Nanobody variants against the DNA/RNA-binding protein Alba

Target sequence (Alba): MAQAIPDVTENANKPNTQQKPKDRDNFIYIGKKPTMSYVLAVMTQIQGGATDLHIKARGKNISRAVDVAEVVRNRFAQDMSRRISIDTETVEDKAKNKLNVSTIDIRLTK

Starting nanobody sequence: QVQLQESGGGLVQPGGSLRLSCAASGFTISNSVMNWVRQAPGEGREWVSSIFVSEGKTYYADSVKGRFTIARDNVKNTLYLLMDSLKSDDTAVYYCARLGSYLSGSGNFSISWGQGTQVTVSS

The site is a largely helical face of Alba, where hydrophobic Met36, Leu40, Met43 and Phe76 lie alongside polar Gln47 and positively charged Arg75. The nanobody meets it with all three CDR loops and part of its framework. Numbering is sequential along each chain and follows no antibody scheme. All structures and outcomes here come from computation, not measurement.

Each mutant is made from the running best, initially the starting nanobody, and compared with it. Every replacement is in the binder.

1. E55T replaces a CDR2 glutamate that forms a salt bridge with target Arg75. Predicted binding is greatly reduced. The mutant cannot be placed reliably on Alba, probably because short, neutral threonine cannot supply the charge pairing this design relies on.

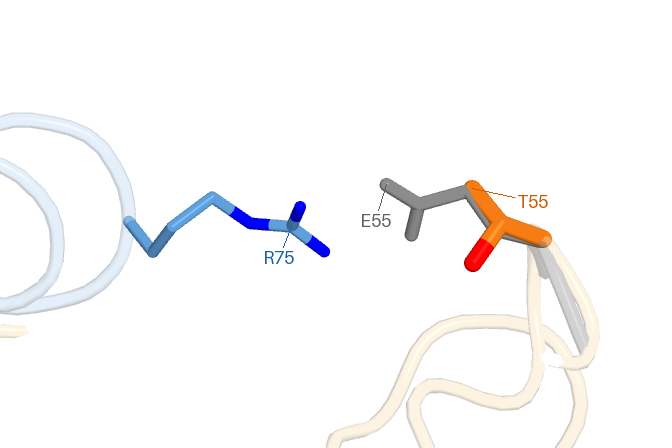
E55T beside target Arg75, with the old side chain gray, the new one orange and the target blue. Here and below, any dashes link polar atoms that lie close in one sampled model; the text counts only contacts that most of the models share.

2. F52N+G107M changes Phe52 in CDR2, which rests against target Met36 and Arg75, and Gly107 in CDR3, which grazes target Phe76 and Asp79. The pair ranks far lower. No dependable binding geometry emerges; lost aromatic packing or added loop bulk could be responsible.

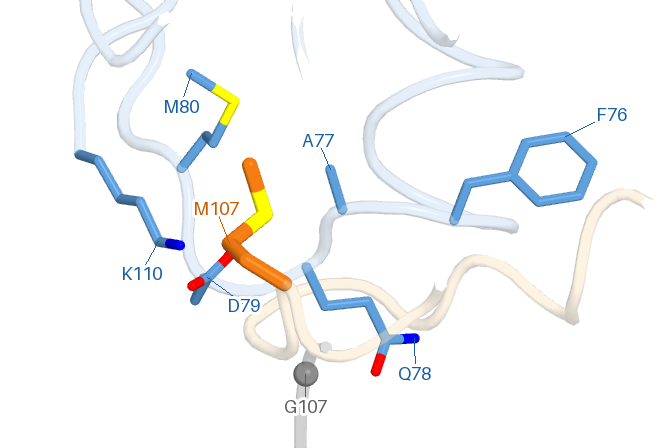
G107M with target Phe76, Gln78 and Asp79.

3. S101H+Y102E alters two CDR3 neighbors: Ser101 has no stable contact, while Tyr102 lies against target Arg75 and Phe76. Predicted binding is essentially unchanged, and the running best stays. The binder shifts, and His101 packs against both target residues and hydrogen-bonds to the Arg75 backbone, while Glu102 makes no lasting contact. One position appears to take over from the other.

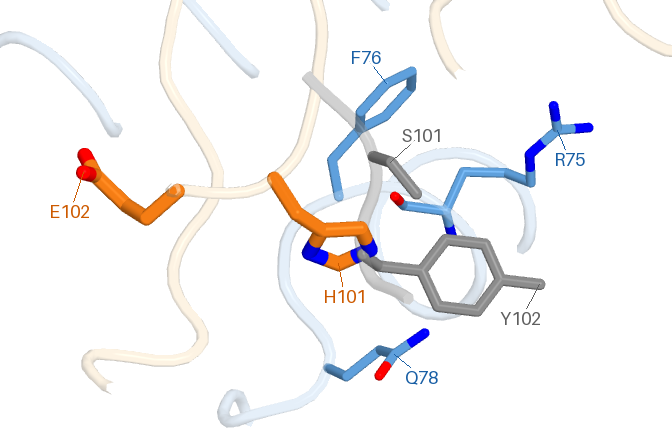
S101H+Y102E with target Arg75, Phe76 and Gln78.

4. Y102S+I111V removes the same tyrosine and shortens Ile111 in CDR3, which touches target Met43, Thr44 and Gln47. Predicted binding is improved, making this the running best. Ser102 only brushes target Gln78. Val111 loses target Thr44 but keeps its backbone hydrogen bond to Gln47, and binder Leu99 gains target Met43. Smaller side chains may let CDR3 settle more closely, though neither replacement is tested alone.

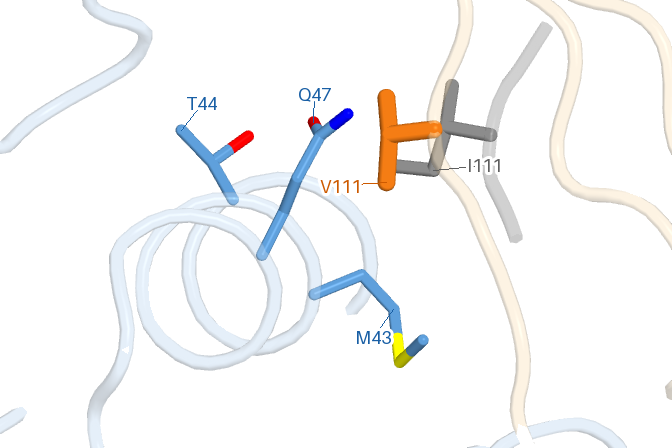
I111V with target Met43, Thr44 and Gln47.

5. N108K+V111I changes Asn108 in CDR3, in light contact with target Asp79, and Val111, which sits on target Met43 and Gln47. The mutant ranks about level and is not kept. Lys108 finds no steady partner, and Ile111 regains target Thr44. Either hydrophobic side chain seems acceptable at 111 here, hinting that Y102S matters more in the previous pair.

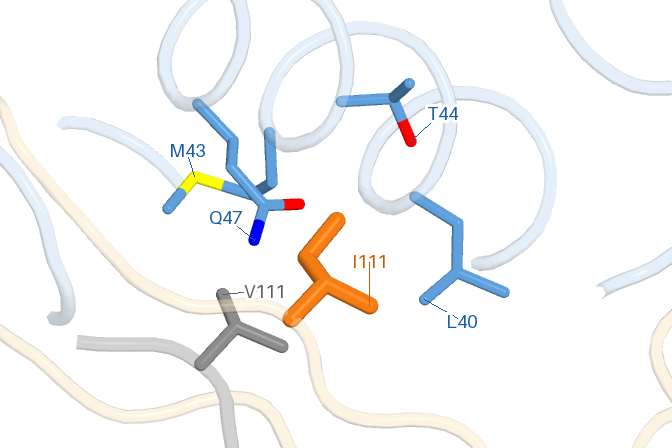
V111I with target Leu40, Met43, Thr44 and Gln47.

6. L99Y+G100I enlarges two CDR3 residues: Leu99, nestled against target Leu40, Met43 and Phe76, and Gly100, which skims that phenylalanine. The calculation strongly disfavors the pair. It yields no trustworthy pose, plausibly because the added bulk crowds the center of the interface.

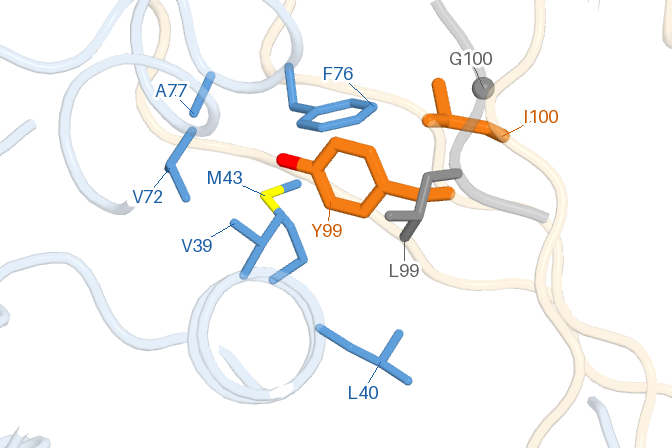
L99Y+G100I with target Val39, Leu40, Met43 and Phe76.

7. F52W enlarges the CDR2 aromatic residue lying on target Met36 and Arg75. It ranks higher and becomes the running best. Trp52 keeps both contacts and adds target Val71 and Phe76. Binder Val33 gains target Met36 as binder Trp47 loses it, and binder Tyr59 reaches target Pro34. The broader ring probably covers more of the hydrophobic surface.

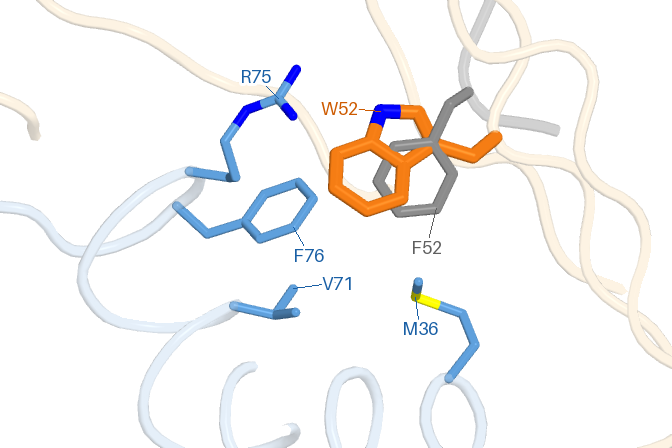
F52W with target Met36, Val71, Arg75 and Phe76.

8. N35V+G100Y replaces Asn35 in CDR1, which packs against target Leu40, and Gly100, at the edge of target Phe76. Predicted binding is sharply reduced. In a shifted pose, both new residues make only glancing contacts, and binder Val33, Ser50 and Trp52 all lose target Met36. Either replacement could be disturbing the packing around that methionine.

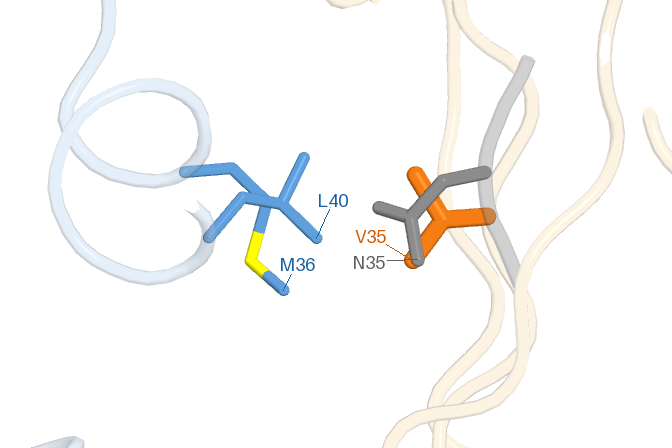
N35V with target Met36 and Leu40.

9. S101R+V111T changes Ser101, which lightly touches target Arg75, and Val111, which rests on target Met43 and bonds through its backbone to target Gln47. This mutant ranks far below the running best. Its placement is uncertain. Arginine may be repelled by target Arg75, and threonine's hydroxyl may suit the methionine surface poorly.

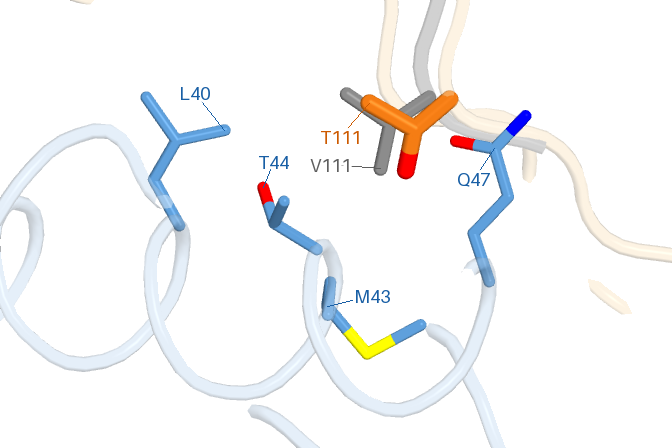
V111T with target Leu40, Met43, Thr44 and Gln47.

10. E55S+G107A replaces Glu55, the salt-bridge partner of target Arg75, and Gly107, which now has no stable contact. The pair is predicted to impair binding. Neither new residue engages Alba, although binder Ser102 gains a hydrogen bond to the target Arg75 backbone. As with E55T, the missing charge pair is the likely cause.

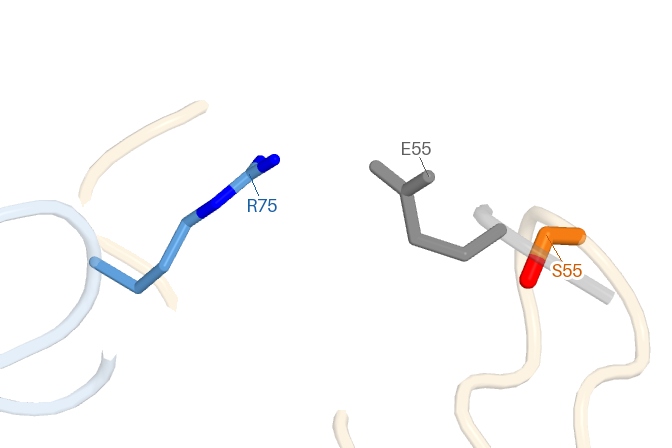
E55S with target Arg75.

11. S50F+S106Y puts aromatic rings at Ser50 in CDR2, which touches target Met36, and Ser106 in CDR3, which has no regular partner. The mutant is heavily disfavored by the calculation. No convincing complex is modelled. There may be too little room for phenylalanine beside target Met36, but the tyrosine could also contribute.

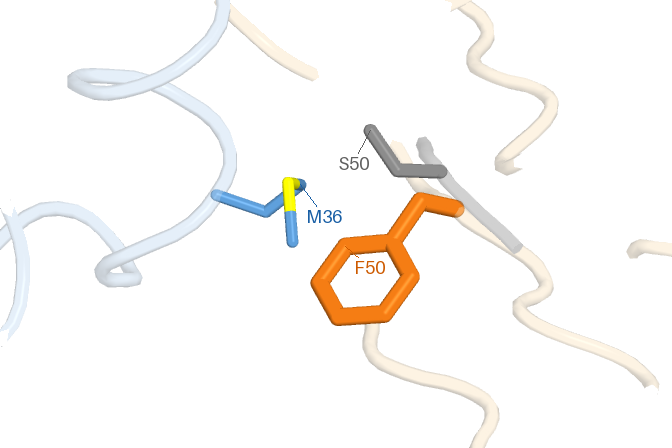
S50F with target Met36.

12. L99Y+G100M again replaces the leucine lying on target Leu40, Met43 and Phe76, and the glycine that grazes the last of these. Predicted binding is greatly reduced. As in mutant 6, no reliable pose results, suggesting that a flexible, unbranched side chain at 100 does not relieve the crowding.

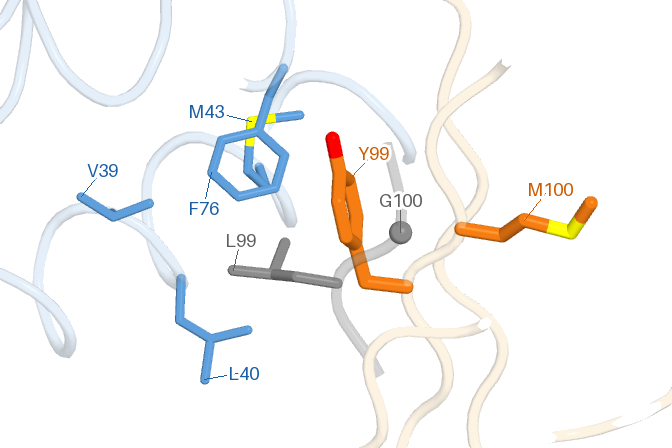
L99Y+G100M with target Val39, Leu40, Met43 and Phe76.

13. G100E+S101W replaces two small residues that brush target Phe76 and Arg75, respectively. The mutant ranks lower. The binder moves, Trp101 packs against both target residues, and Glu100 hardly engages. The backbones of binder Ser102 and Gly105 bond to target Gln78, while binder Tyr59 loses target Pro34. These contacts do not explain the decline, though giving up glycine may strain the loop.

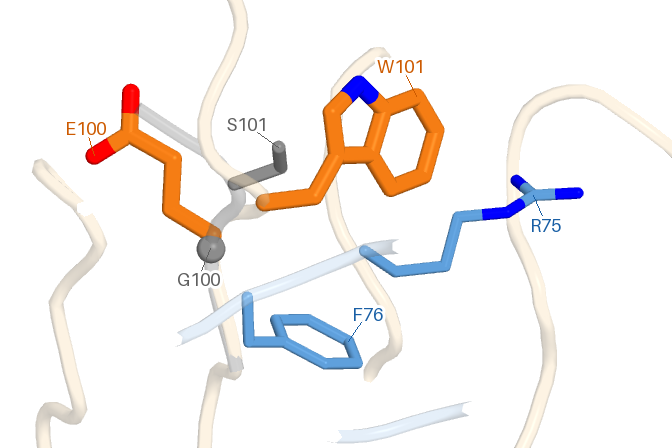
G100E+S101W with target Arg75 and Phe76.

14. W52D+F109P replaces two aromatic residues: Trp52, on target Met36, Val71, Arg75 and Phe76, and Phe109 in CDR3, on target Met43, Arg75, Phe76 and Ala77. The calculation favors the pair, which becomes the running best. The pose shifts, Asp52 takes over the salt bridge to target Arg75 from binder Glu55, and Pro109 just reaches target Gln47. Binder Ser101 and Ser102 now hydrogen-bond to the target Phe76 backbone, and binder Leu103 lies against target Asp79. A relocated charge pair and a reseated CDR3 appear to outweigh the lost packing, but the two replacements cannot be credited separately.

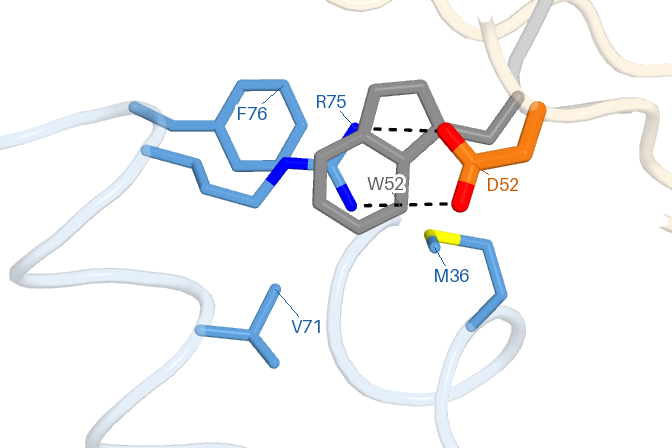
W52D with target Met36, Val71, Arg75 and Phe76.

15. S50D+Y59F alters two CDR2 residues that touch target Met36, the tyrosine also meeting target Pro34. The pair is predicted to impair binding severely. With the binder displaced, Asp50 scarcely reaches target Met36 and Phe59 has no steady contact. Binder Ser101 and Ser110 lose their hydrogen bonds to target Phe76 and Gln47, and binder Leu103 leaves target Asp79. A charge beside methionine is a plausible cause, though the missing tyrosine hydroxyl may matter too.

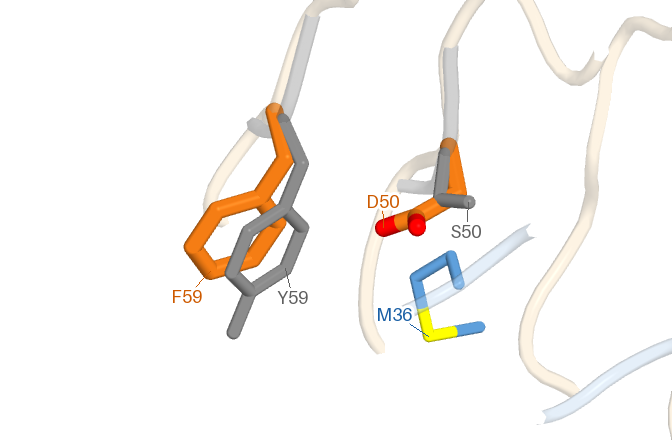
S50D+Y59F with target Met36.

16. L99Y+S102A changes Leu99, still on target Leu40, Met43 and Phe76, and Ser102, which bonds to the target Phe76 backbone through both its backbone and its hydroxyl. Predicted binding is reduced. In an altered pose, Tyr99 bonds to the backbones of target Met36 and Leu40 and packs against target Val39, Leu40 and Phe76, but not Met43. Ala102 keeps only the backbone bond. Despite new packing by binder Trp47 and Pro109, binder Asn35, Ser101 and Leu103 lose contacts, so the tyrosine may fit only at its neighbors' expense, with the lost hydroxyl possibly adding to the cost.

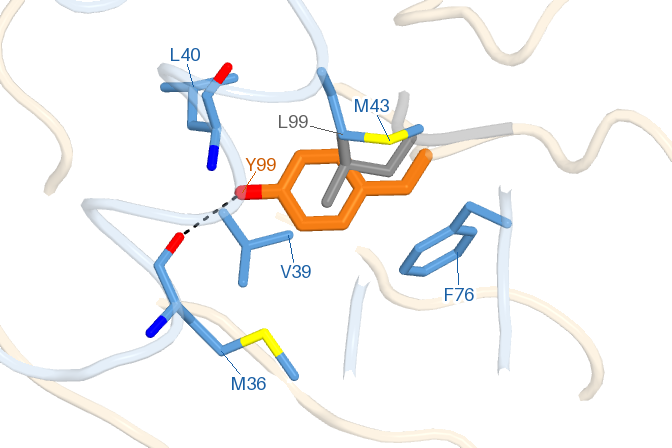
L99Y with target Met36, Val39, Leu40, Met43 and Phe76.

17. G100D replaces only the glycine, which now grazes target Met43 and Phe76. It is disfavored by the calculation. Asp100 makes the same faint contacts, and binder Trp113 gains a hydrogen bond to target Gln47, but the binder loses its Ser101 and Ser110 bonds and its Leu103 packing. Glycine probably permits a CDR3 shape that side chains disturb, consistent with every other mutant at this position.

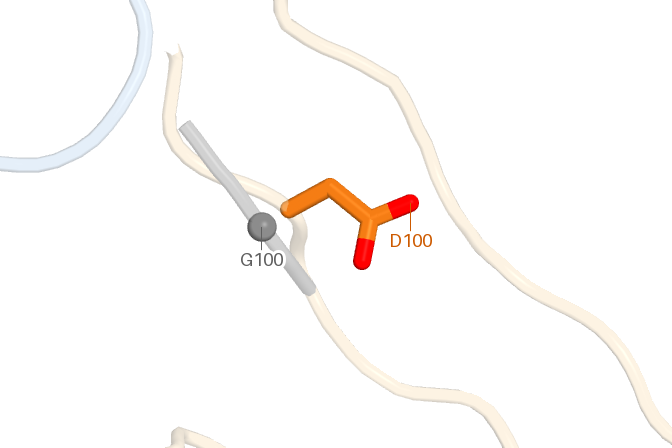
G100D, with no target residue near enough to be drawn.

18. V111T swaps a methyl group for a hydroxyl where valine now rests on target Leu40 and Met43. The mutant ranks lower. The binder shifts, and Thr111 trades target Leu40 for Gln47. Binder Ser110 adds a bond to that glutamine, but the binder's Ser101 bond and Leu103 packing disappear. Since the two side chains are similar in size, polarity is the likely cost.

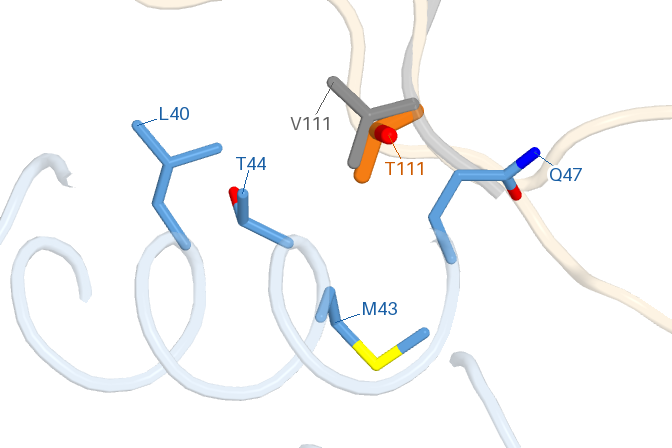
V111T with target Leu40, Met43, Thr44 and Gln47.

19. V33T+V111I changes Val33 in CDR1, against target Met36 and Phe76, and Val111, against target Leu40 and Met43. Predicted binding is reduced. Thr33 bonds to target Arg75 but leaves Phe76, and Ile111 gains target Thr44 and Gln47 but leaves Leu40. Binder Trp113 also bonds to that glutamine, while binder Ser101, Leu103 and Ser110 lose interactions. Polarity at 33 or extra bulk at 111 may unsettle this pose, although isoleucine seems tolerated in the earlier pose of mutant 5.

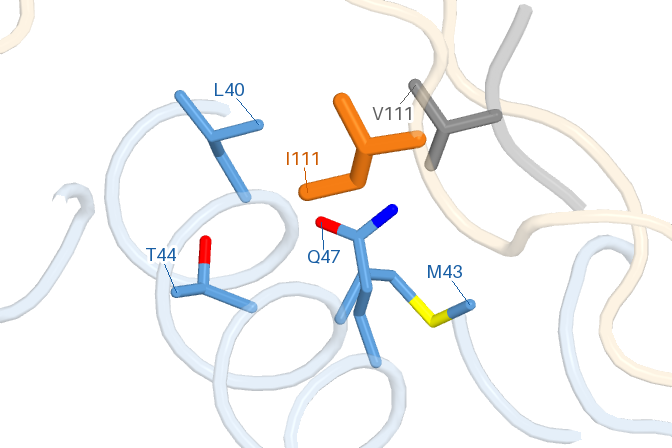
V111I with target Leu40, Met43, Thr44 and Gln47.

The best design overall is mutant 14. It carries F52D+Y102S+F109P+I111V relative to the start, ranks far higher than the start, and has a confidently predicted interface.

Final nanobody sequence: QVQLQESGGGLVQPGGSLRLSCAASGFTISNSVMNWVRQAPGEGREWVSSIDVSEGKTYYADSVKGRFTIARDNVKNTLYLLMDSLKSDDTAVYYCARLGSSLSGSGNPSVSWGQGTQVTVSS

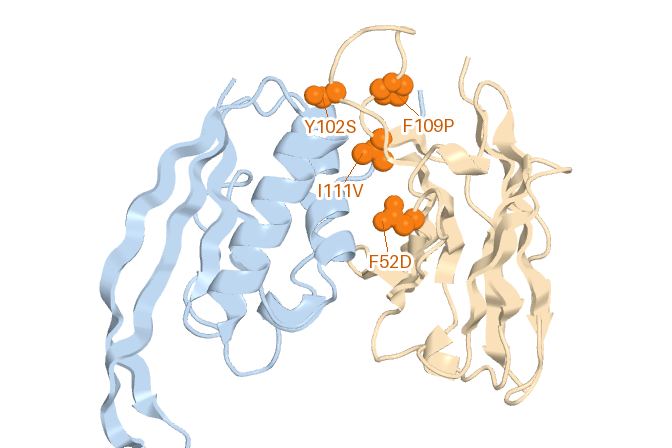
The final complex, with Alba pale blue, the nanobody pale orange and the side chains that differ from the start as orange spheres.

The predictions favor compact hydrophobic side chains over Alba's Met36, Leu40, Met43 and Phe76. Binder Val33, Leu99 and Val111 provide these, with Asn35 and Ser50 fitting alongside and the rings of Trp47 and Tyr59 covering the area around target Pro34. They also favor an acidic CDR2 partner for target Arg75: either Glu55 with an aromatic residue at 52, preferably tryptophan, or Asp52 together with Pro109, which ranks higher still.

In that arrangement, the calculation favors a CDR3 that keeps Gly100, with Ser101 and Ser102 bonding to the target Phe76 backbone, Leu103 against target Asp79, and the Ser110 backbone bonding to target Gln47. Single replacements argue against removing the charge pair, putting aspartate at 100 or making 111 polar. Paired replacements suggest, less directly, avoiding other side chains at 100, tyrosine at 99, and bulk or charge at 50. New hydrogen bonds do not improve predicted binding when they come at the cost of this CDR3 network.